The target is the glycine cleavage system H protein.

Target sequence: MSLPTDRKYTESHEWVQAEGDVFVVGITDNAQEQLGDLVFVGDVKVGATLKAGETAGVVESVKAASDIYAPVDGEIVAFNDELEANPSLINESAYTAWIFKIKPANAADLDKLLDAAGYQAVAG

Starting minibinder sequence: VTPKEDYPYILPPGFPEARRKAIVERIRERMRELYAAKIPNAKEEARRFIREVYRKAIEEARQ

A model of the two together, with the target as the first chain:
């Protein structure tokens, strides 16, 4: 399976794509396949300033729940509210169904994240 | 994302696949109904419904 090469990744299975002055964040197909059929996405604290690795939100299926982590230091500026009624969009199109946007404290932090090849090596 | 092993509202390993799928469809249908109705507390109602479905499924598995 080829990963999108137009974005960056974390070891915790978030993808990150720059869009103007913010980073758009979702989870990979690896993550949504591990979680299974999602029934809830939320608890994203728009307005919160987070450090990389802190919980930015939650995804749940009936067999698993997980935190979604901030990929970089920054402020959460948006949540994709389509996911409230339709968490299945992530199962259907993980690389389109973004979850939150974060305004990075330092835009150069994107360069510290994994490219697709680096993520593939870590994911397995 | 890292699955939480201590999350109290997760169906146990080995839970029958057909029952799991039915539960997913029931929850998803309810989520669409709640958000289509545009009720002021739809998120809270959705979380309460999900937790109740988990609780009942776990109880029934113990019987």
């Amino acid at each position: 399976m080829s990963l999108p090469t137009d974005r960056k990744y974390t070891e915790s299975h978030e993808w990150v794509q720059a869009e103007g002055d913010v980073f758009v964040v979702g989870i990979t197909d690896n993550a949504q396949e591990q979680l299974g059929d999602l029934v809830f996405v939320g608890d994203v604290k728009v307005g919160a300033t987070l450090k990389a690795g802190e919980t930015a939100g939650v995804v749940e299926s009936v067999k698993a729940a997980s935190d979604i982590y901030a990929p970089v230091d920054g402020e959460i500026v948006a949540f994709n509210d389509e996911l409230e009624a339709n968490p299945s969009l992530i199962n259907e199109s993980a690389y389109t169904a973004w979850i939150f946007k974060i305004k990075p404290a330092n835009a150069a932090d994107l360069d510290k994240l994994l490219d697709a090849a680096g993520y593939q090596a870590v994911a397995g | 994302v890292t699955p939480k092993e201590d999350y109290p509202y997760i169906l146990p390993p080995g839970f029958p696949e057909a029952r799991r799928k039915a539960i997913v469809e029931r929850i998803r249908e309810r989520m669409r109904e709640l958000y289509a109705a545009k009720i002021p507390n739809a998120k809270e109602e959705a979380r309460r419904f999900i937790r109740e479905v988990y609780r009942k499924a776990i109880e029934e598995a113990r019987q």

All structures and binding effects described here are computed, and would need to be confirmed by experiment.

The first design makes the replacement R28->L and is a poorer predicted binder than the start. From the binder's first helix, R28 rests against target D37 and S88 and hydrogen bonds to N91 and the backbone of L38. A leucine side chain cannot make such bonds, which may be why the variant has no reliable placement. The starting sequence remains the template, the best design so far and the base for the next.

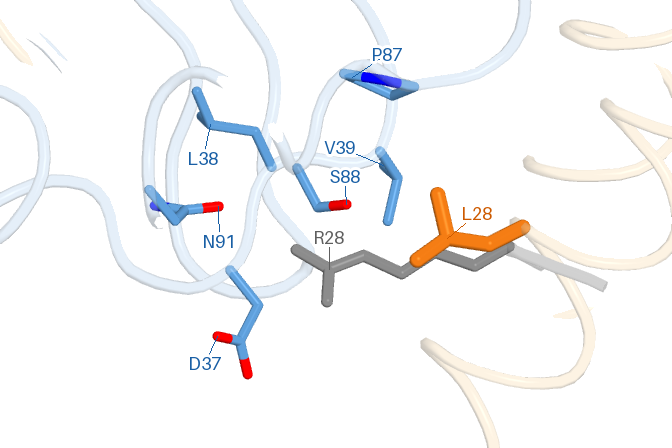
R28->L near target D37, L38, S88 and N91, with the old side chain in gray, the new one in orange and target residues in blue. The close-ups each come from a single predicted structure, whose polar contacts are dashed; a bond that most other predictions lack is treated as absent in the text.

In the second helix, R47->L is expected to reduce affinity. The arginine lies against target F40 and forms salt bridges with D43 and E60. Leucine could in principle suit the aromatic ring, but it offers the acids no charge to pair with, and the modelled binding mode becomes uncertain.

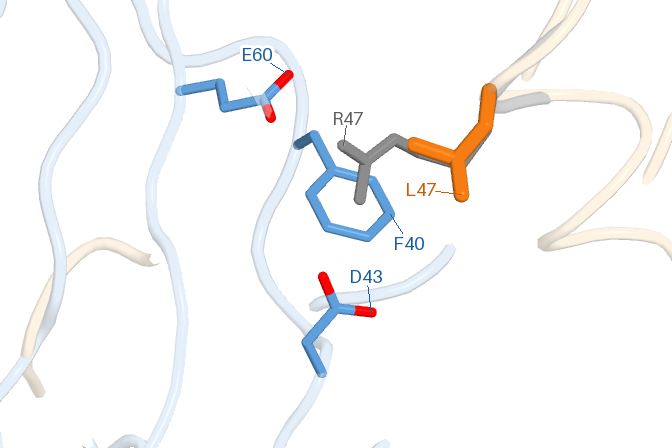
R47->L laid onto the template's pose, with target F40, D43 and E60.

The pair T2->K/I50->R is superior by the score. In the binder's opening loop, T2 has a backbone hydrogen bond to target S66, whereas K2 pairs backbone to backbone with D67 and leans on Y69. In the second helix, I50 only grazes target V39 and F40, while R50 packs against them and forms a salt bridge with E60. Binder R47 gives up F40 and E60 in the process. Either replacement could account for the gain, and both enter the template.

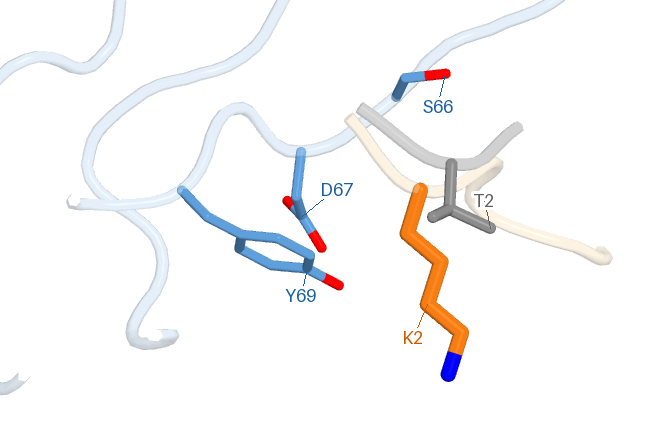
T2->K beside target S66, D67 and Y69.

R28->M is predicted to be strongly deleterious. Methionine keeps much of arginine's length and flexibility, but lacks the polar tip that bonds to target L38 and N91, and no dependable complex emerges. Taken with the leucine result, this suggests that nonpolar bulk is not enough here.

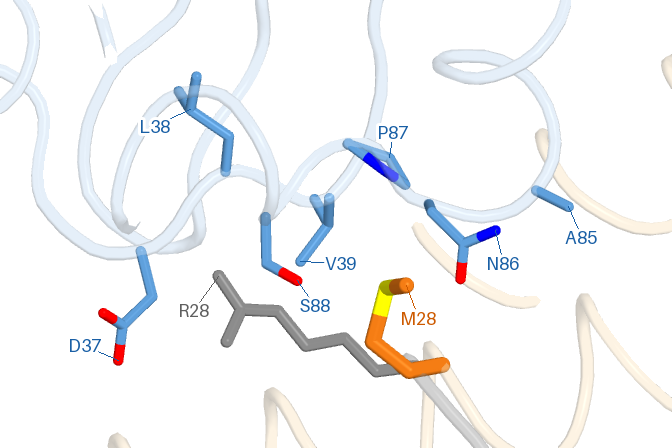
R28->M among target D37, L38, V39 and S88.

With L11->A/I27->W, the design is a much poorer predicted binder. In the template, loop residue L11 holds target V62 through packing and a backbone hydrogen bond, while binder I27, in the first helix, touches target V39. Alanine may leave a gap and tryptophan may crowd its neighbors, but the variant's position is too uncertain to tell.

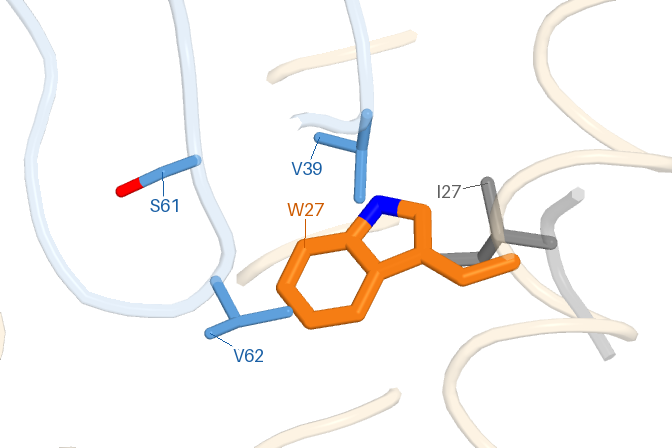
Binder I27->W next to target V39, S61 and V62.

R28->A/R50->K is inferior by the score. The binder shifts, and A28 touches target V39 in place of the arginine's hydrogen bonds to L38 and N91. K50 keeps the salt bridge with target E60, but leaves V39 and F40 for V62 and the backbone of S61. Binder K2 also loses its backbone pairing with target D67. Conserving the charge at position 50 does not, in this combination, conserve the interface.

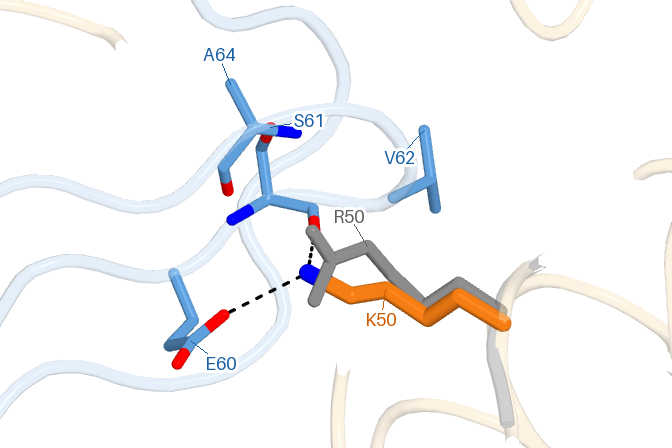
R50->K with target E60, S61, V62 and A64, the old binder laid onto the new pose.

Combining V1->M/R50->L is expected to reduce affinity. At the binder's tip, V1 uses its backbone to bond to target S12 and E14; M1 bonds to H13 instead and reaches A31 and L35. Next door, binder K2 lets go of target D67 and Y69. L50 still covers target V39 and F40 but cannot form the salt bridge with E60, which returns to binder R47. The cost could come from either site.

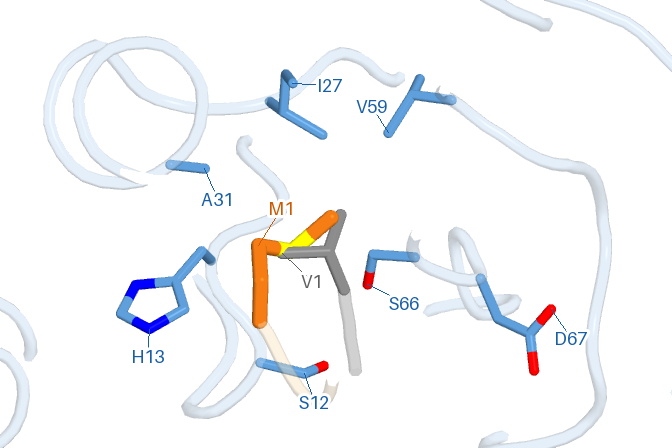
V1->M amid target S12, H13, A31, S66 and D67.

V1->M/L11->F is far inferior by the score. Both replacements enlarge loop residues that make backbone hydrogen bonds, V1 with target S12 and E14, and L11 with target V62. Such bonds need a close approach, which larger side chains might obstruct, although the prediction gives no trustworthy arrangement in which to check this.

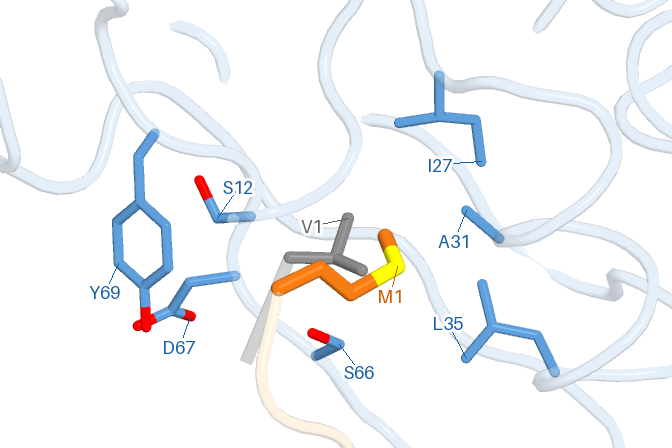
V1->M with target S12, A31, L35, S66, D67 and Y69.

A large drop in affinity is expected from R28->N/Y54->R. Asparagine can hydrogen bond, but is probably too short to span target L38 and N91 as R28 does. In the second helix, Y54 bonds to target E60 and sets its ring against V62, a nonpolar contact that arginine may serve less well. The new contacts cannot be assigned with confidence.

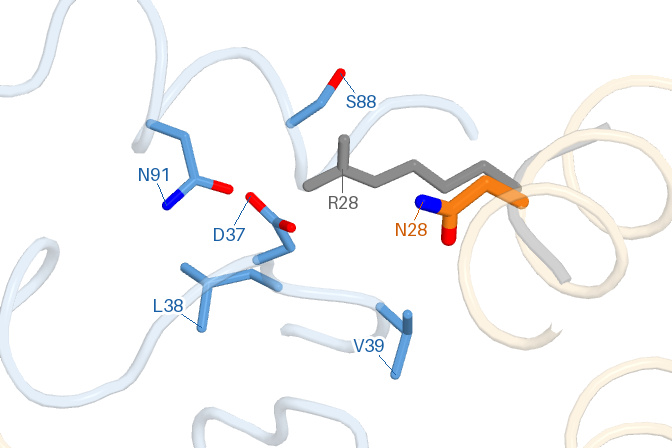
R28->N laid onto the template's pose, near target D37, L38, S88 and N91.

I10->Y/I27->L gives a poorer predicted binder. Loop residue I10 nestles against target K63 and A64, whereas the tyrosine finds no lasting partner. Binder L27 keeps target V39 and adds V62, but the binder moves, and its K2 and K4 lose their backbone pairing with target D67 and A65. That disturbance of the loop may outweigh the added packing.

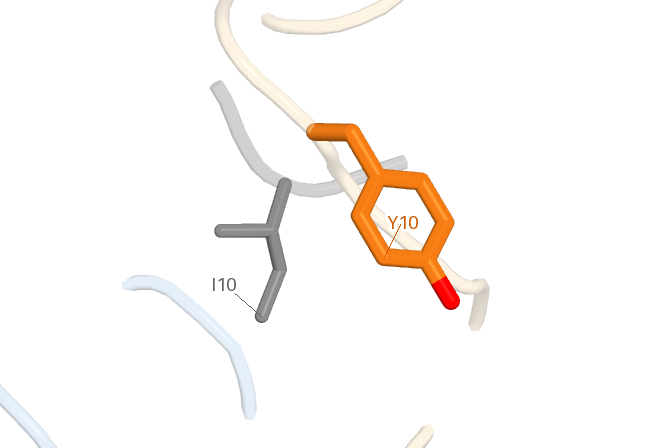
I10->Y with the old binder laid onto the new pose and no target residue close enough to draw.

In the first helix, R20->W/M31->E is predicted to be highly deleterious. R20 lies against target V62, and M31 just brushes V39, E84 and A85. The variant has no well-defined position on the target. Removing a positive charge and adding a negative one plausibly suits this acidic surface badly, though the bulk of tryptophan could also be responsible.

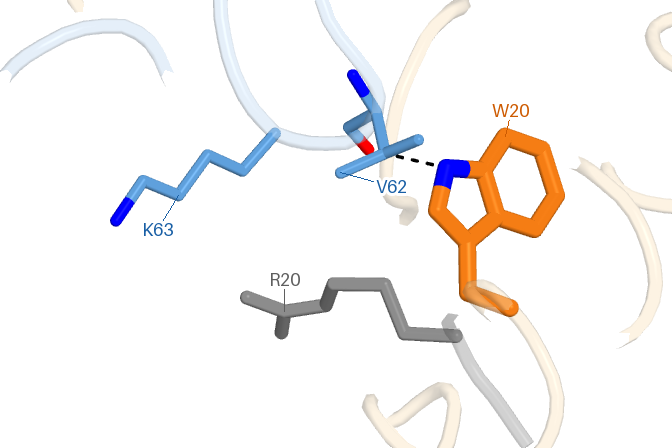
R20->W beside target V62 and K63.

On its own, M31->N is expected to enhance affinity. Where methionine makes only glancing contact, asparagine hydrogen bonds to the backbone of target E84 and A85. Its short, neutral amide seems well placed to meet the main chain there without bringing a negative charge close to the glutamate. Binder I10 also picks up target V62. N31 joins K2 and R50 in the template.

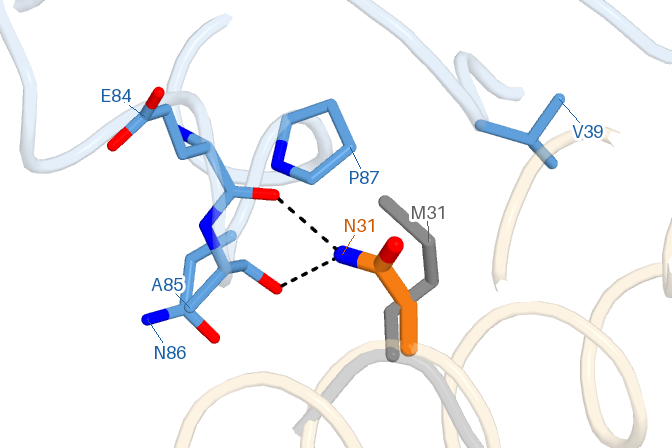
M31->N near target V39, E84, A85 and N86.

I10->P/K21->L produces a far poorer predicted binder. Isoleucine touches target V62, K63 and A64, while proline retains just K63 and constrains the loop's backbone. In the first helix, leucine gives up the salt bridge from K21 to target D37. Binder N31 also switches from the backbone of target E84 and A85 to that of V39, so the penalty may be spread across the interface.

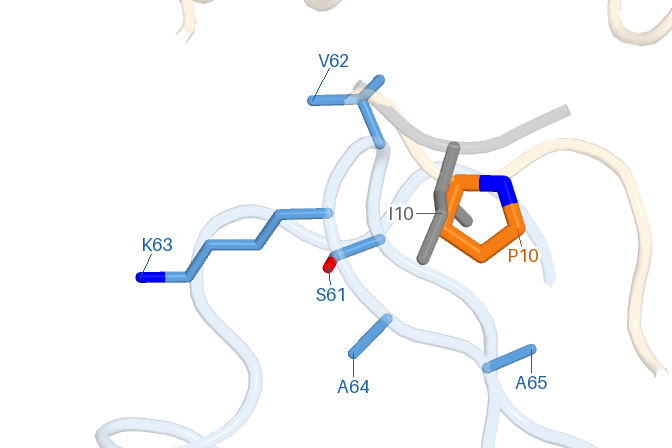
I10->P alongside target S61 through A65.

The design carrying K4->Y/I27->H is markedly inferior by the score. Loop residue K4 runs along target A65, S66 and D67, pairing with the backbone of A65 and forming a salt bridge with D67. Tyrosine removes that charge, while histidine puts a polar ring where binder I27 meets the nonpolar target V39. Either could explain why the model cannot place the binder securely.

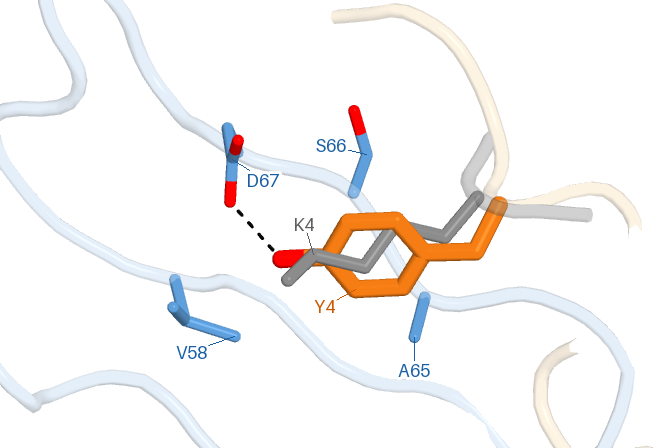
K4->Y with target V58, A65, S66 and D67.

P3->F/N31->Y is expected to reduce affinity sharply. In the opening loop, P3 hardly meets the target, whereas F3 reaches its Q34, L35 and A64. Y31 abandons target E84 and A85 to lie against V39 and F40 and bond to E60. The binder shifts, and its Y7 loses a hydrogen bond to target E60. The new rings find partners, but apparently at the expense of a more favorable overall fit.

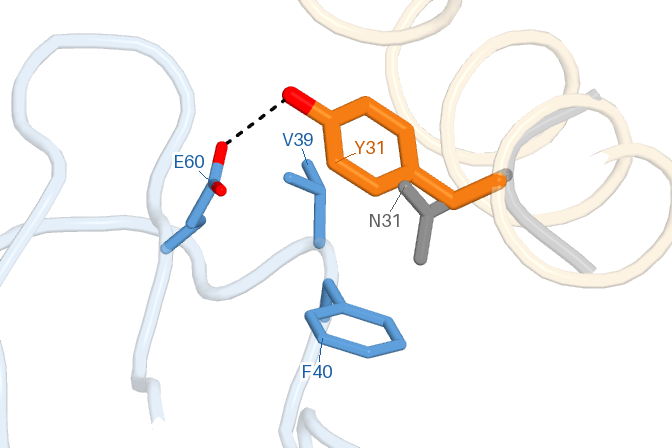
N31->Y near target V39, F40 and E60, with the old binder laid onto the new pose.

Together, K4->A/R50->W are predicted to be severely deleterious. They remove the charges that pair with target D67 and E60, respectively. Alanine also offers little packing surface, and rigid tryptophan may not lie across target V39 and F40 as arginine does. With no convincing bound structure, these explanations remain tentative.

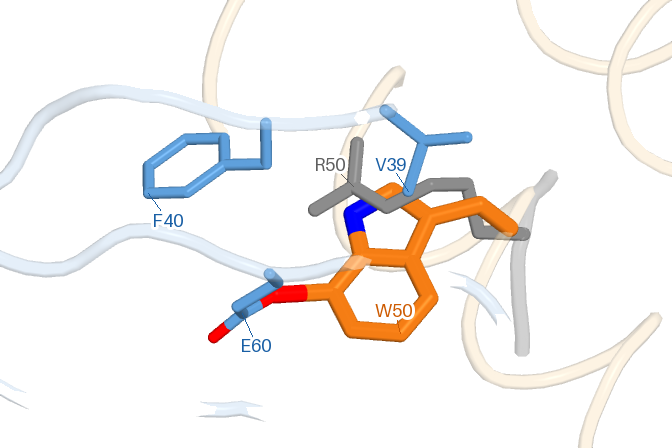
R50->W by target V39, F40 and E60.

The single replacement Y35->K makes a much poorer predicted binder. From the first helix, the tyrosine covers target E84 and A85. Lysine might look like a natural partner for the glutamate, yet it forms no salt bridge and touches only A85. Binder N31 also trades its bonds to target E84 and A85 for the backbone of V39. The broad ring probably helps seat this part of the helix.

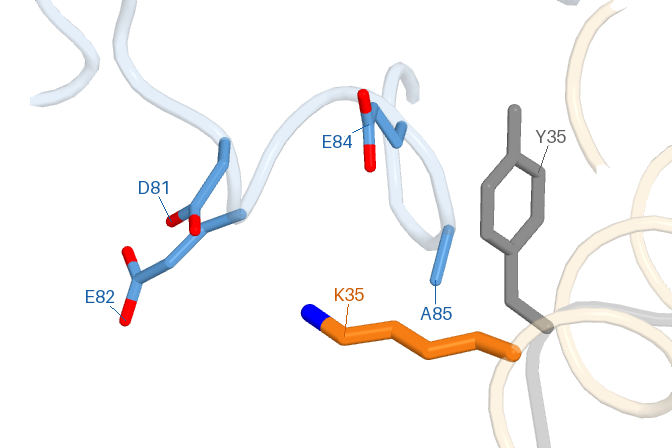
Y35->K near target D81, E82, E84 and A85.

N31->I/Y54->L is far superior by the score. I31 exchanges hydrogen bonds to the target backbone for packing on A85, and L54 keeps target V62 while giving up the bond to E60. Binder K21 also loses its salt bridge with target D37, so the contacts alone do not explain the gain. Compact nonpolar side chains may fit these spots with a lower cost for shedding water, but neither replacement is tested alone. Both pass into the template.

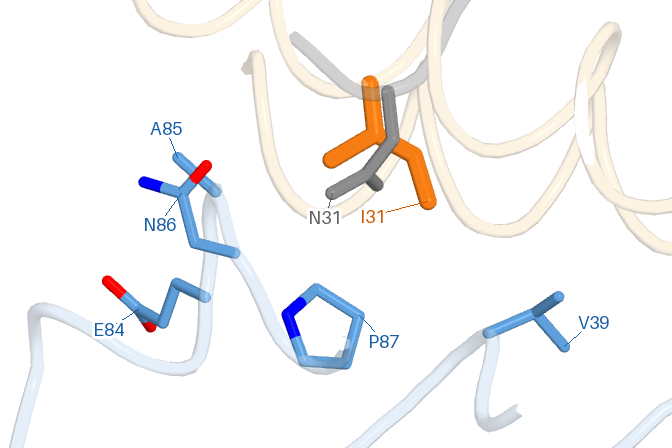
N31->I beside target V39, E84, A85 and P87.

R50->F is predicted to be deleterious. Phenylalanine preserves the packing on target V39 and F40 and even touches E60, but cannot form a salt bridge with it. New contacts from binder K43 to target F40 and D43 do not make up the difference. This suggests that arginine's charge matters alongside its packing, and R50 stays.

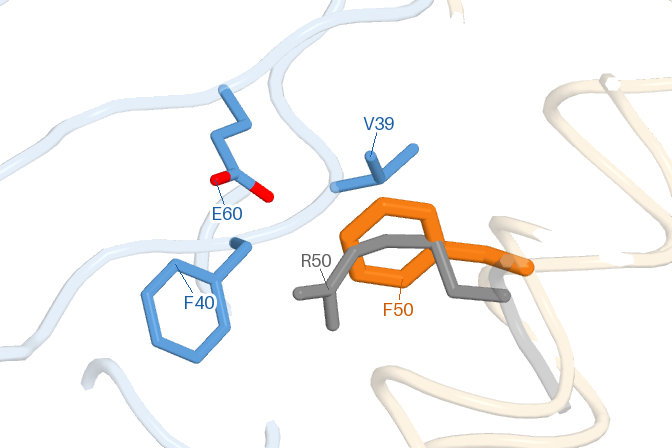
R50->F against target V39, F40 and E60.

The best design overall carries T2->K/M31->I/I50->R/Y54->L and is a far better predicted binder than the start, with a confidently modelled interface.

Final sequence: VKPKEDYPYILPPGFPEARRKAIVERIRERIRELYAAKIPNAKEEARRFRREVLRKAIEEARQ

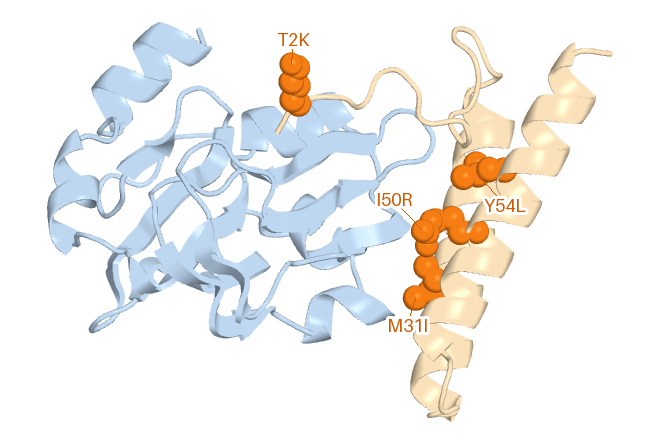
The final complex, with the target in pale blue, the binder in pale orange and side chains that differ from the start as orange spheres.

Against this target, the predictions favor a binder whose opening loop lies close enough for backbone pairing: V1 with target S12, K2 with D67, K4 with A65 and L11 with V62. They also favor long, positive side chains facing the target's acids, with binder K4 at D67, R20 at D37, R47 at D43 and R50 at E60. Arginine appears especially useful where it combines packing with polar bonds, as R50 does by target V39, F40 and E60, and R28 does by target L38, S88 and N91.

Elsewhere, the preference is for moderately sized aliphatic residues: binder I10 on target K63 and A64, L11 and L54 around target V62, I27 on target V39 and I31 on target A85. At binder position 35, tyrosine is favored over lysine.

The predictions argue against stripping the charge from binder positions 28, 47 or 50. They also disfavor new aromatic rings at positions 3, 4, 10, 11, 20, 27 and 31, and an acid at 31, although that evidence comes entirely from paired replacements.